Q: The target is a plasmid stabilization protein from the Microgenomates group: MKRVLFHPRSLKFLKKISKSDSTRVLNHISQLENVRKHPNLDIKKLATAKKTYRLRVGTIRVIFEMGENSNIIYIHDIDYRGNIY

The starting antibody Fv, numbered sequentially along each chain, is: VH: EVQLQESGPSLVKPSQTLSLTCSVTGDSLTSLIRSWIRKFPGNKLEYMGYINLVEFTYYHPSLKSRISITRDTSKNQYYLQLNSVTTEDTATYYCARKSFDYWGQGTSVTVSS VL: DIVLTQSPATLSVTPGDSVSLSCRASQSIGNNLHWYQQKSHESPRLLIKYASTRESGIPSRFSGSGSGTDFTLSINSVETEDFGMYFCQQSLTDLITFGGGTKLEIK

Backbone model:
């Protein structure tokens, strides 16, 4: 079972958006524990960084790191899609 | 390993407040969104609501006037408070994570004079 | 509210029979439908998520199908350990709802 660690800026973003969006993002993040069992997840590997992925939740993007040999998922950033690129 | 365990009284008098605790052991994804569910006599399940990691809550519309879900992250505990109970609140109460793949054992609560 | 209607309410069968349990949603929920088994004095057990994805450790005799509004849980060759309650649950909205259940009992 994997643990999730949040960068402080990601927690700040979750507090600033609507409760509906905050909960939807957190629910999708919780599903990263077993991606194979959650076919609705929109995940893409980022070519520019090692072990780094993007999860899309509506207009919100989650940048996270997940190592093959690690039971930790690190949430680097959460932001609207227009602010990342 | 993650485990969830409900605790609280098994008998509550009408008009009193039902208070339950969900204790979570292990540091896992289950702490992001904590849900309370109850099962009535007759096997009907009702989703009561949740609290998320940043303390936003959702409550079932029929319960919104008398339910409160809170947490204490230092104790890794989540709490259900249901005010002004009646015999219709007699049920088995479960805590679970929102994906419902991990459920507590359940605690049976009877509301009776 | 998204209402889930399960049928039949009770299904009486002999071990070895194959059965299908129905869940109908009051509006389209895509594949956001999940199936649970609950035996007496136990917590619910997740069987199938997202209409058709079997949870780890669930026997292959359980399968799910459907999308939109009509969903089916199939049990191929029922075993004595399979008797109990079966519930569907939708996760499309924050107001999560469960079906009324189907009791699978020995004939």
């Amino acid at each position: 079972m994997k643990r999730v660690l949040f960068h402080p800026r990601s927690l700040k973003f979750l507090k600033k958006i609507s409760k509906s969006d905050s909960t939807r993002v957190l629910n999708h993040i919780s599903q990263l524990e077993n991606v194979r069992k959650h076919p609705n997840l929109d995940i893409k590997k980022l070519a520019t960084a090692k072990k780094t992925y993007r999860l899309r939740v509506g207009t919100i993007r989650v940048i996270f790191e997940m190592g093959e040999n690690s039971n930790i998922i690190y949430i680097h950033d959460i932001d609207y899609r227009g602010n990342i690129y | 390993e993650v485990q969830l365990q409900e605790s609280g009284p098994s008998l509550v008098k009408p008009s009193q407040t039902l208070s339950l605790t969900c204790s979570v052991t292990g540091d896992s994804l289950t702490s992001l969104i904590r849900s309370w569910i109850r099962k009535f006599p007759g096997n009907k399940l009702e989703y009561m609501g949740y609290i998320n990691l940043v303390e936003f809550t959702y409550y079932h519309p029929s319960l919104k006037s008398r339910i409160s879900i809170t947490r204490d992250t230092s104790k890794n505990q989540y709490y259900l408070q249901l005010n002004s109970v009646t015999t219709e609140d007699t049920a088995t109460y479960y805590c679970a994570r929102k994906s419902f793949d991990y459920w507590g054992q359940g605690t049976s609560v009877t509301v009776s004079s | 509210d998204i209402v889930l209607t399960q049928s039949p309410a009770t299904l009486s069968v002999t071990p070895g029979d194959s059965v299908s349990l129905s869940c109908r949603a009051s509006q389209s929920i895509g594949n956001n439908l999940h199936w649970y088994q609950q035996k007496s004095h136990e917590s619910p057990r997740l069987l199938i998520k997202y209409a058709s994805t079997r949870e780890s450790g669930i026997p292959s005799r359980f399968s799910g199908s459907g999308s939109g509004t009509d969903f089916t849980l199939s049990i191929n060759s029922v075993e004595t350990e399979d008797f109990g309650m079966y519930f569907c649950q939708q996760s499309l909205t924050d107001l999560i709802t469960f079906g009324g259940g189907t009791k699978l009992e020995i004939k």

A: All structures and outcomes here are inferred from computed models, not measured.

Q: What is the predicted effect of heavy-chain L53I + light-chain Y50W on affinity?

A: Predicted affinity decreases. In the parent, heavy-chain Leu53 in CDR-H2 rests against target Phe6 and Leu26, while light-chain Tyr50 in CDR-L2 hydrogen-bonds to target Gln31. Tryptophan is bulkier and lacks the hydroxyl, but the variant has no reliable placement to show what goes wrong.

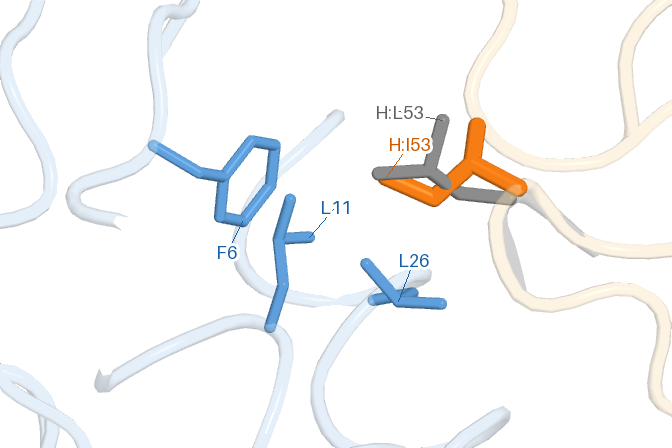
Heavy-chain L53I near target Phe6, Leu11 and Leu26, with the old side chain gray, the new one orange and target residues blue. Throughout, dashed lines are the polar contacts of just the one model drawn; the description keeps to bonds found in a majority of the models.

Q: Briefly: light-chain E55W and binding?

A: It greatly improves predicted binding. Glu55 in CDR-L2 only grazes target Lys37, whereas tryptophan lies against both Lys37 and His38, although light-chain Lys49 loses its contact with Lys37. A broad ring plausibly suits the lysine's hydrocarbon stem and the neighboring histidine. This variant becomes the parent.

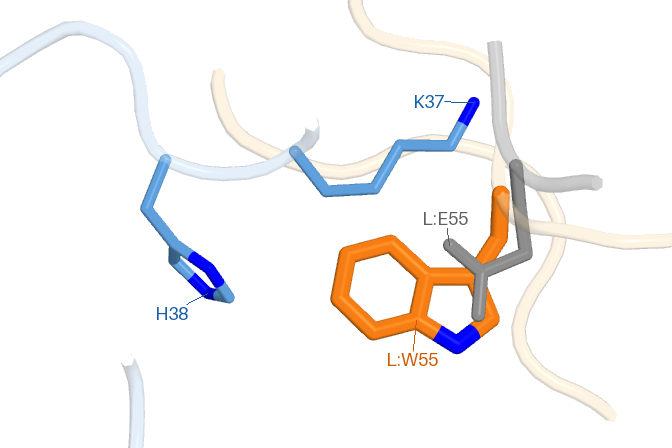
Light-chain E55W beside target Lys37 and His38.

Q: Is heavy-chain L29Q + F56H an upgrade or a downgrade?

A: A predicted upgrade, and both changes are kept. In CDR-H1, Leu29 hardly reaches target Val4, while glutamine settles against Arg3. In CDR-H2, Phe56 leans on target Lys19 and Ser22; histidine lies against Lys15 and Lys19 and hydrogen-bonds to Ser22. Polar side chains may suit these polar surroundings, though either change could account for the gain.

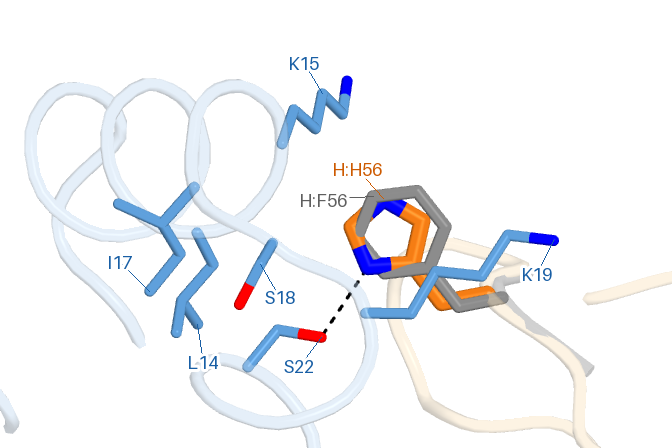
Heavy-chain F56H near target Lys15, Lys19 and Ser22.

Q: Can heavy-chain L53I + T57I + K98Y be regarded as beneficial?

A: Yes, it is predicted to be beneficial, and all three carry forward. Ile53 keeps leucine's contacts with target Phe6 and Leu26, and position 57 still only brushes Lys19. In CDR-H3, Lys98 scarcely meets target Asn27, whereas tyrosine covers Thr23 and Asn27. Heavy-chain His56 also gains a hydrogen bond to the target's Lys15 backbone. The tyrosine's added surface is a plausible, unisolated cause. L53I is tolerated here, which casts suspicion on the earlier light-chain Y50W.

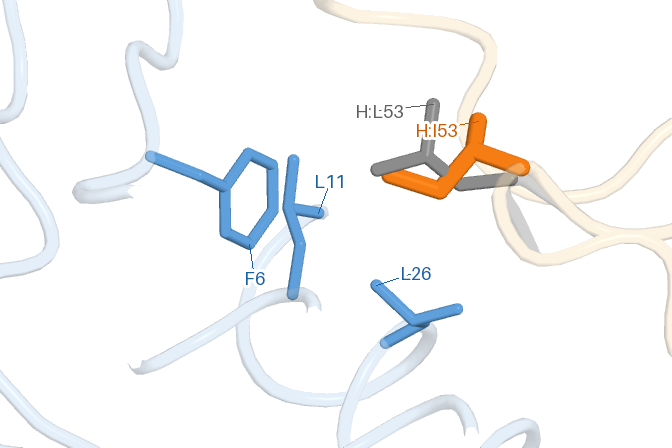
Heavy-chain L53I beside target Phe6, Leu11 and Leu26.

Q: Could heavy-chain I57T + light-chain W55E give a tighter hold?

A: No, the predicted hold stays similar, and the parent stands. Heavy-chain position 57 remains marginal. Light-chain Glu55 gives up tryptophan's contacts with target Lys37 and His38, and its CDR-L2 neighbors lose contacts there too. The contacts do not explain why this costs so little after tryptophan's earlier gain.

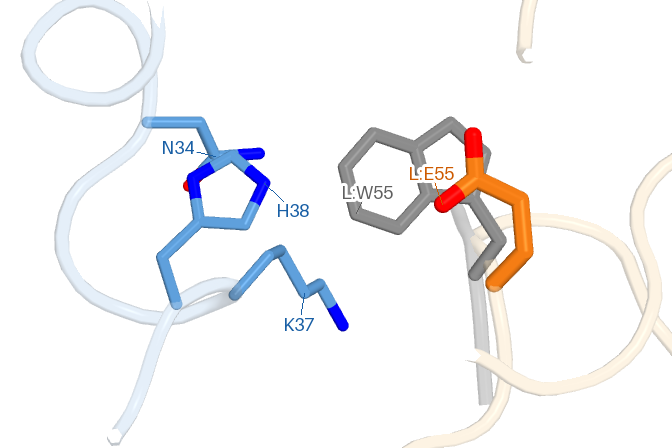
Light-chain W55E near target Asn34, Lys37 and His38.

Q: Would heavy-chain Y50R + V54L help or hurt?

A: It is predicted to hurt badly. In CDR-H2, arginine loses Tyr50's hydrogen bond to target Thr23. Leu54 keeps valine's contacts with target Leu14 and Lys15 and reaches Leu26, but heavy-chain Asn52 loses its hydrogen bonds to target Ser22 and Thr23, and heavy-chain His56 its backbone bond. The larger leucine may displace the loop, though arginine could contribute.

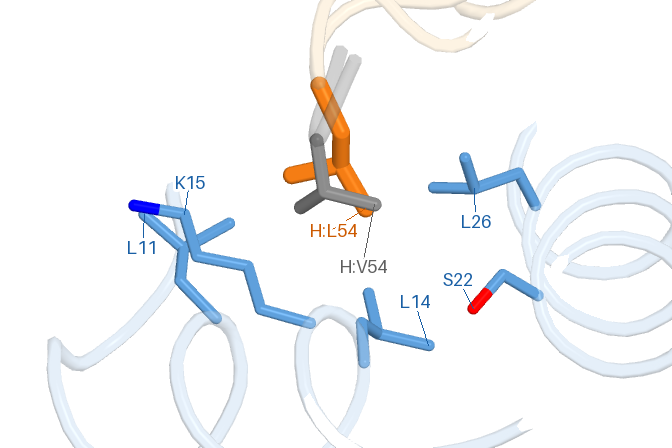
Heavy-chain V54L among target Leu14, Lys15, Ser22 and Leu26.

Q: How does heavy-chain V54M + Y98L + light-chain R54D affect affinity?

A: Predicted affinity falls sharply. The changes lengthen heavy-chain Val54 beside target Leu14, remove the heavy-chain ring covering target Thr23 and Asn27, and reverse the charge of light-chain Arg54, which shares a backbone hydrogen bond with target Lys37. No dependable complex emerges, so the cause stays open.

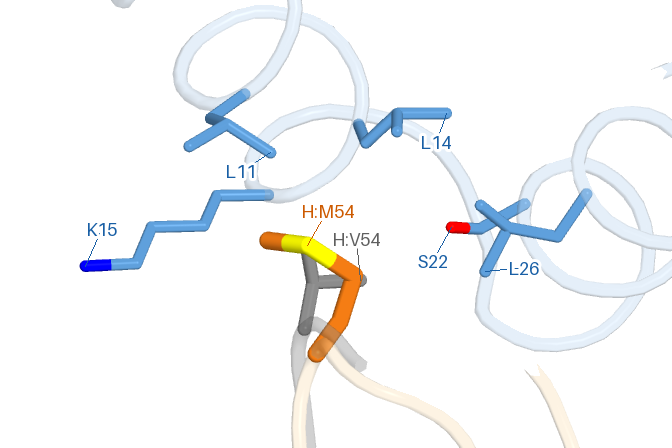
Heavy-chain V54M near target Leu14, Lys15 and Leu26.

Q: Briefly: heavy-chain T30S + light-chain T53I and binding?

A: No predicted effect, so neither is kept. Heavy-chain Thr30 in CDR-H1 skims target Met1, Lys2, Ser30 and Glu33, while serine settles on Met1. Light-chain position 53 in CDR-L2 touches target Lys37 with either side chain. These modest exchanges apparently leave the fit much the same.

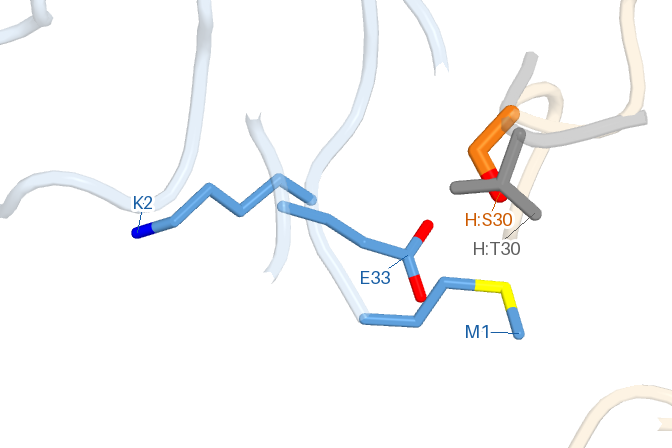
Heavy-chain T30S near target Met1, Lys2 and Glu33.

Q: Is heavy-chain H56Q + light-chain Y50N + S56W an upgrade or a downgrade?

A: A predicted downgrade. Heavy-chain Gln56 still bonds to target Ser22, but moves its backbone hydrogen bond from Lys15 to Leu14. Light-chain Asn50 loses tyrosine's bond to target Gln31 and its contacts with His38 and Pro39. Light-chain Trp56 covers target Arg36 and Lys37, where serine made little contact. That seemingly cannot offset the losses, which include hydrogen bonds from heavy-chain Asn52 and light-chain Asn31.

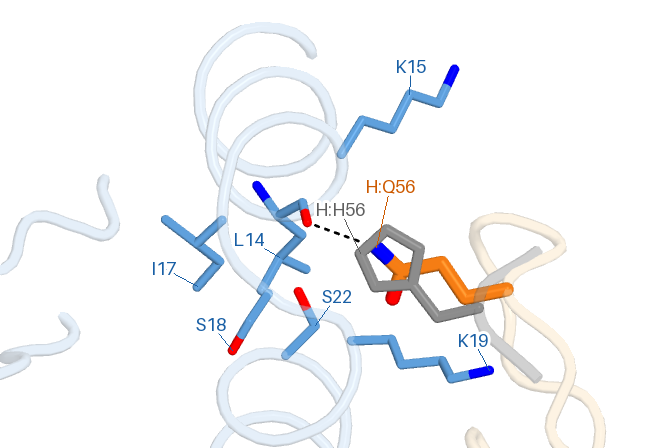
Heavy-chain H56Q near target Leu14, Lys15, Lys19 and Ser22.

Q: Can heavy-chain D27S + light-chain N31S + D94S be regarded as beneficial?

A: No, it is predicted to be inconsequential, and the parent stays. Heavy-chain position 27 in CDR-H1 touches target Met1 either way. The light-chain serines drop two hydrogen bonds, from Asn31 in CDR-L1 to target Asn40 and from Asp94 in CDR-L3 to target Ser20. Such bonds may be worth little if water readily replaces them.

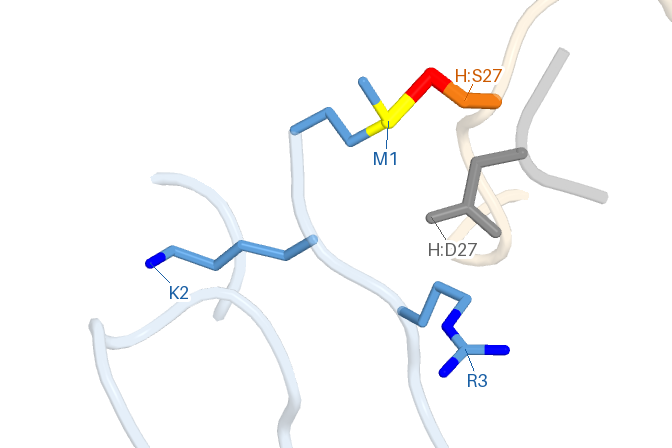
Heavy-chain D27S beside target Met1, Lys2 and Arg3.

Q: Could heavy-chain T30S + light-chain W55E + I96L give a tighter hold?

A: No, the modelled hold is about the same, and nothing carries forward. Heavy-chain Ser30 now hydrogen-bonds to target Glu33, while light-chain position 96 makes no lasting contact. Removing the tryptophan again strips contacts around target Lys37 and His38. New hydrogen bonds may compensate, from light-chain Lys49 to target His38 and from heavy-chain Tyr50 to the target's Lys19 backbone.

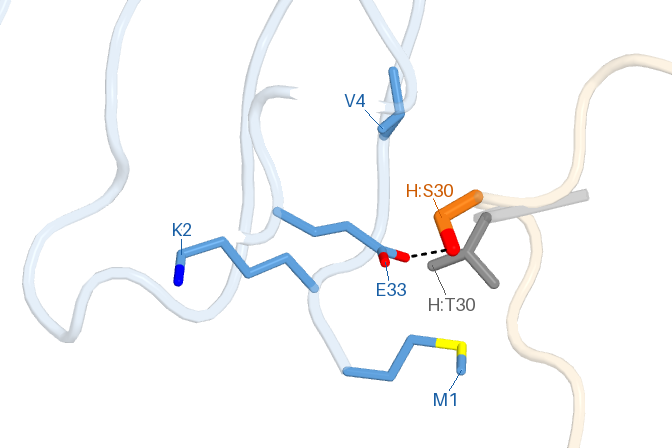
Heavy-chain T30S near target Met1, Lys2, Val4 and Glu33.

Q: Would heavy-chain V54L + Y58R + Y98M help or hurt?

A: It is expected to hurt greatly. Met98 retains tyrosine's contacts with target Thr23 and Asn27, and position 58 in CDR-H2 stays peripheral. Leu54 again reaches target Leu26, and again heavy-chain Asn52 and His56 lose their bonds to target Ser22 and the Lys15 backbone, respectively. The repetition suggests that extra bulk at 54 unseats the loop, although it is never changed alone.

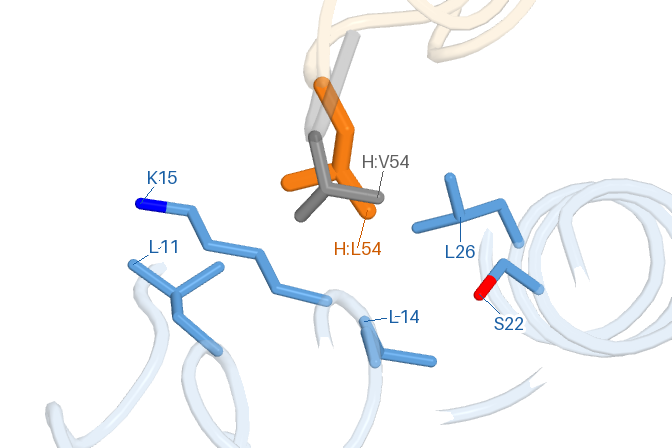
Heavy-chain V54L beside target Leu14, Lys15, Ser22 and Leu26.

Q: What does heavy-chain L32I + Y58P + light-chain Y50K do to affinity?

A: Predicted affinity drops steeply. Heavy-chain Leu32 in CDR-H1 nestles among target Phe6, Leu26, Ile29 and Ser30, where isoleucine's different branching might fit poorly. Proline could distort CDR-H2, and lysine removes the light-chain ring lying on target His38 and Pro39. Without a trustworthy model of the complex, these remain guesses.

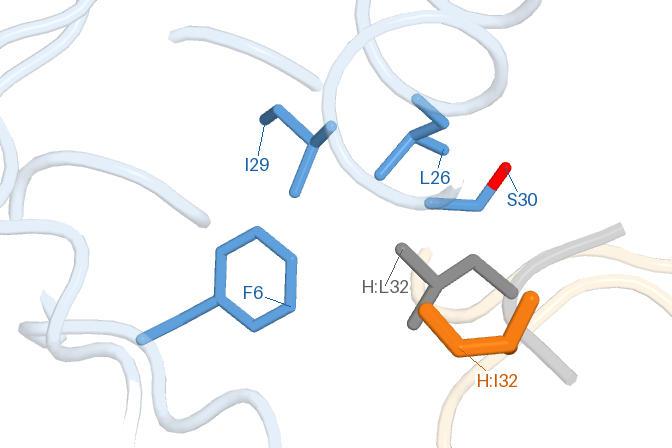
Heavy-chain L32I among target Phe6, Leu26, Ile29 and Ser30.

Q: Briefly: heavy-chain Y50A + E55D and binding?

A: It improves predicted binding, and this becomes the parent. Alanine surrenders Tyr50's packing and hydrogen bond with target Thr23, and neither acid at position 55 in CDR-H2 steadily touches the target. The contacts do not explain the gain, but the tyrosine appears dispensable.

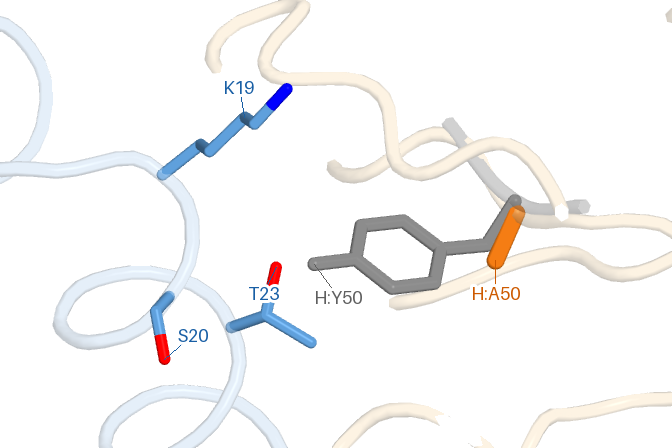
Heavy-chain Y50A near target Lys19, Ser20 and Thr23.

Q: Is heavy-chain I57T + Y58F + light-chain T53I an upgrade or a downgrade?

A: An upgrade in the predictions, and all three are kept. Heavy-chain position 57 still grazes target Lys19, and 58 makes no lasting contact. Light-chain Ile53 adds target Pro39 to threonine's contact with Lys37, while light-chain Tyr50 and Trp55 lose touch with target Asn40 and His38, respectively. Nonpolar contact with proline may help, but T53I earlier appeared in a neutral variant, so credit is uncertain.

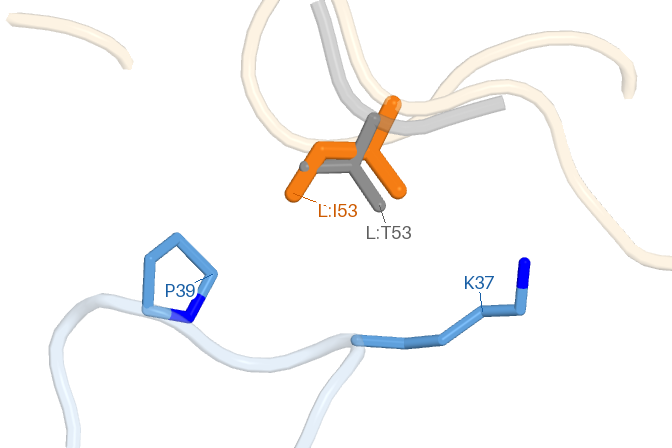
Light-chain T53I beside target Lys37 and Pro39.

Q: Can heavy-chain T30S + H56K be regarded as beneficial?

A: No, it is predicted to be detrimental. In this parent, Thr30 touches target Lys2 and hydrogen-bonds to Glu33; serine meets only Met1. Lys56 bonds to the target backbone at Leu14, Lys15 and Ile17, but loses histidine's bond to Ser22 and puts positive charge beside target lysines. Heavy-chain Asp101 also approaches the like-charged target Glu33. Any of these could contribute.

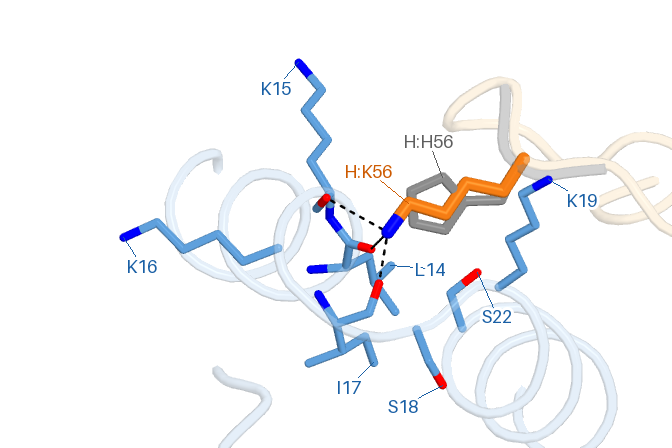
Heavy-chain H56K near target Leu14, Lys15, Ile17, Lys19 and Ser22.

Q: Which design comes out best?

A: The standing parent, predicted to bind far better than the start. It carries heavy-chain L29Q + Y50A + L53I + E55D + F56H + Y58F + K98Y and light-chain T53I + E55W.

Its sequence is: VH: EVQLQESGPSLVKPSQTLSLTCSVTGDSQTSLIRSWIRKFPGNKLEYMGAINIVDHTFYHPSLKSRISITRDTSKNQYYLQLNSVTTEDTATYYCARYSFDYWGQGTSVTVSS VL: DIVLTQSPATLSVTPGDSVSLSCRASQSIGNNLHWYQQKSHESPRLLIKYASIRWSGIPSRFSGSGSGTDFTLSINSVETEDFGMYFCQQSLTDLITFGGGTKLEIK

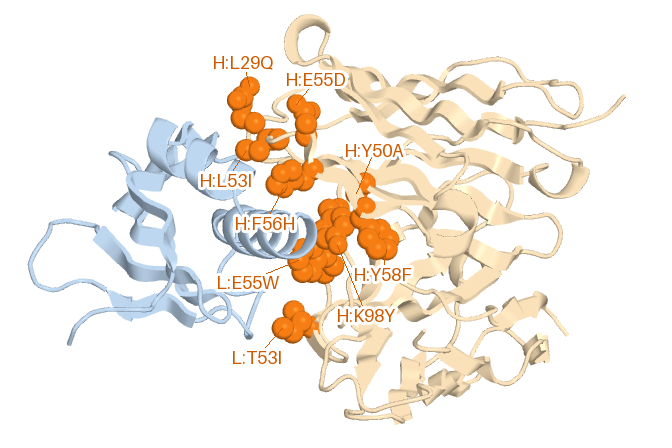
The whole final complex, with the target pale blue, the binder pale orange and side chains that differ from the start as orange spheres.

Q: What does this target want from a binder?

A: The predictions favor compact hydrophobic residues at heavy-chain Leu32, Ile33, Ile53 and Val54, over the patch formed by target Phe6, Leu14, Leu26 and Ile29. Around it, they favor polar partners: heavy-chain Asn52 and His56 for target Ser22, Thr23 and the Lys15 backbone, and heavy-chain Thr30 and Arg97 for target Glu33. Heavy-chain Tyr98 supplies a ring against target Asn27.

At target Lys37 to Pro39, they favor aromatic and nonpolar surface from light-chain Tyr50, Ile53 and Trp55, with Tyr50 also bonding to target Gln31. The tryptophan gives the only isolated gain, yet later variants tolerate its loss.

They disfavor enlarging heavy-chain Val54 or replacing heavy-chain His56 or light-chain Tyr50, though each warning comes from combined changes. Extra contacts seem a poor trade when they cost the hydrogen bonds that seat CDR-H2.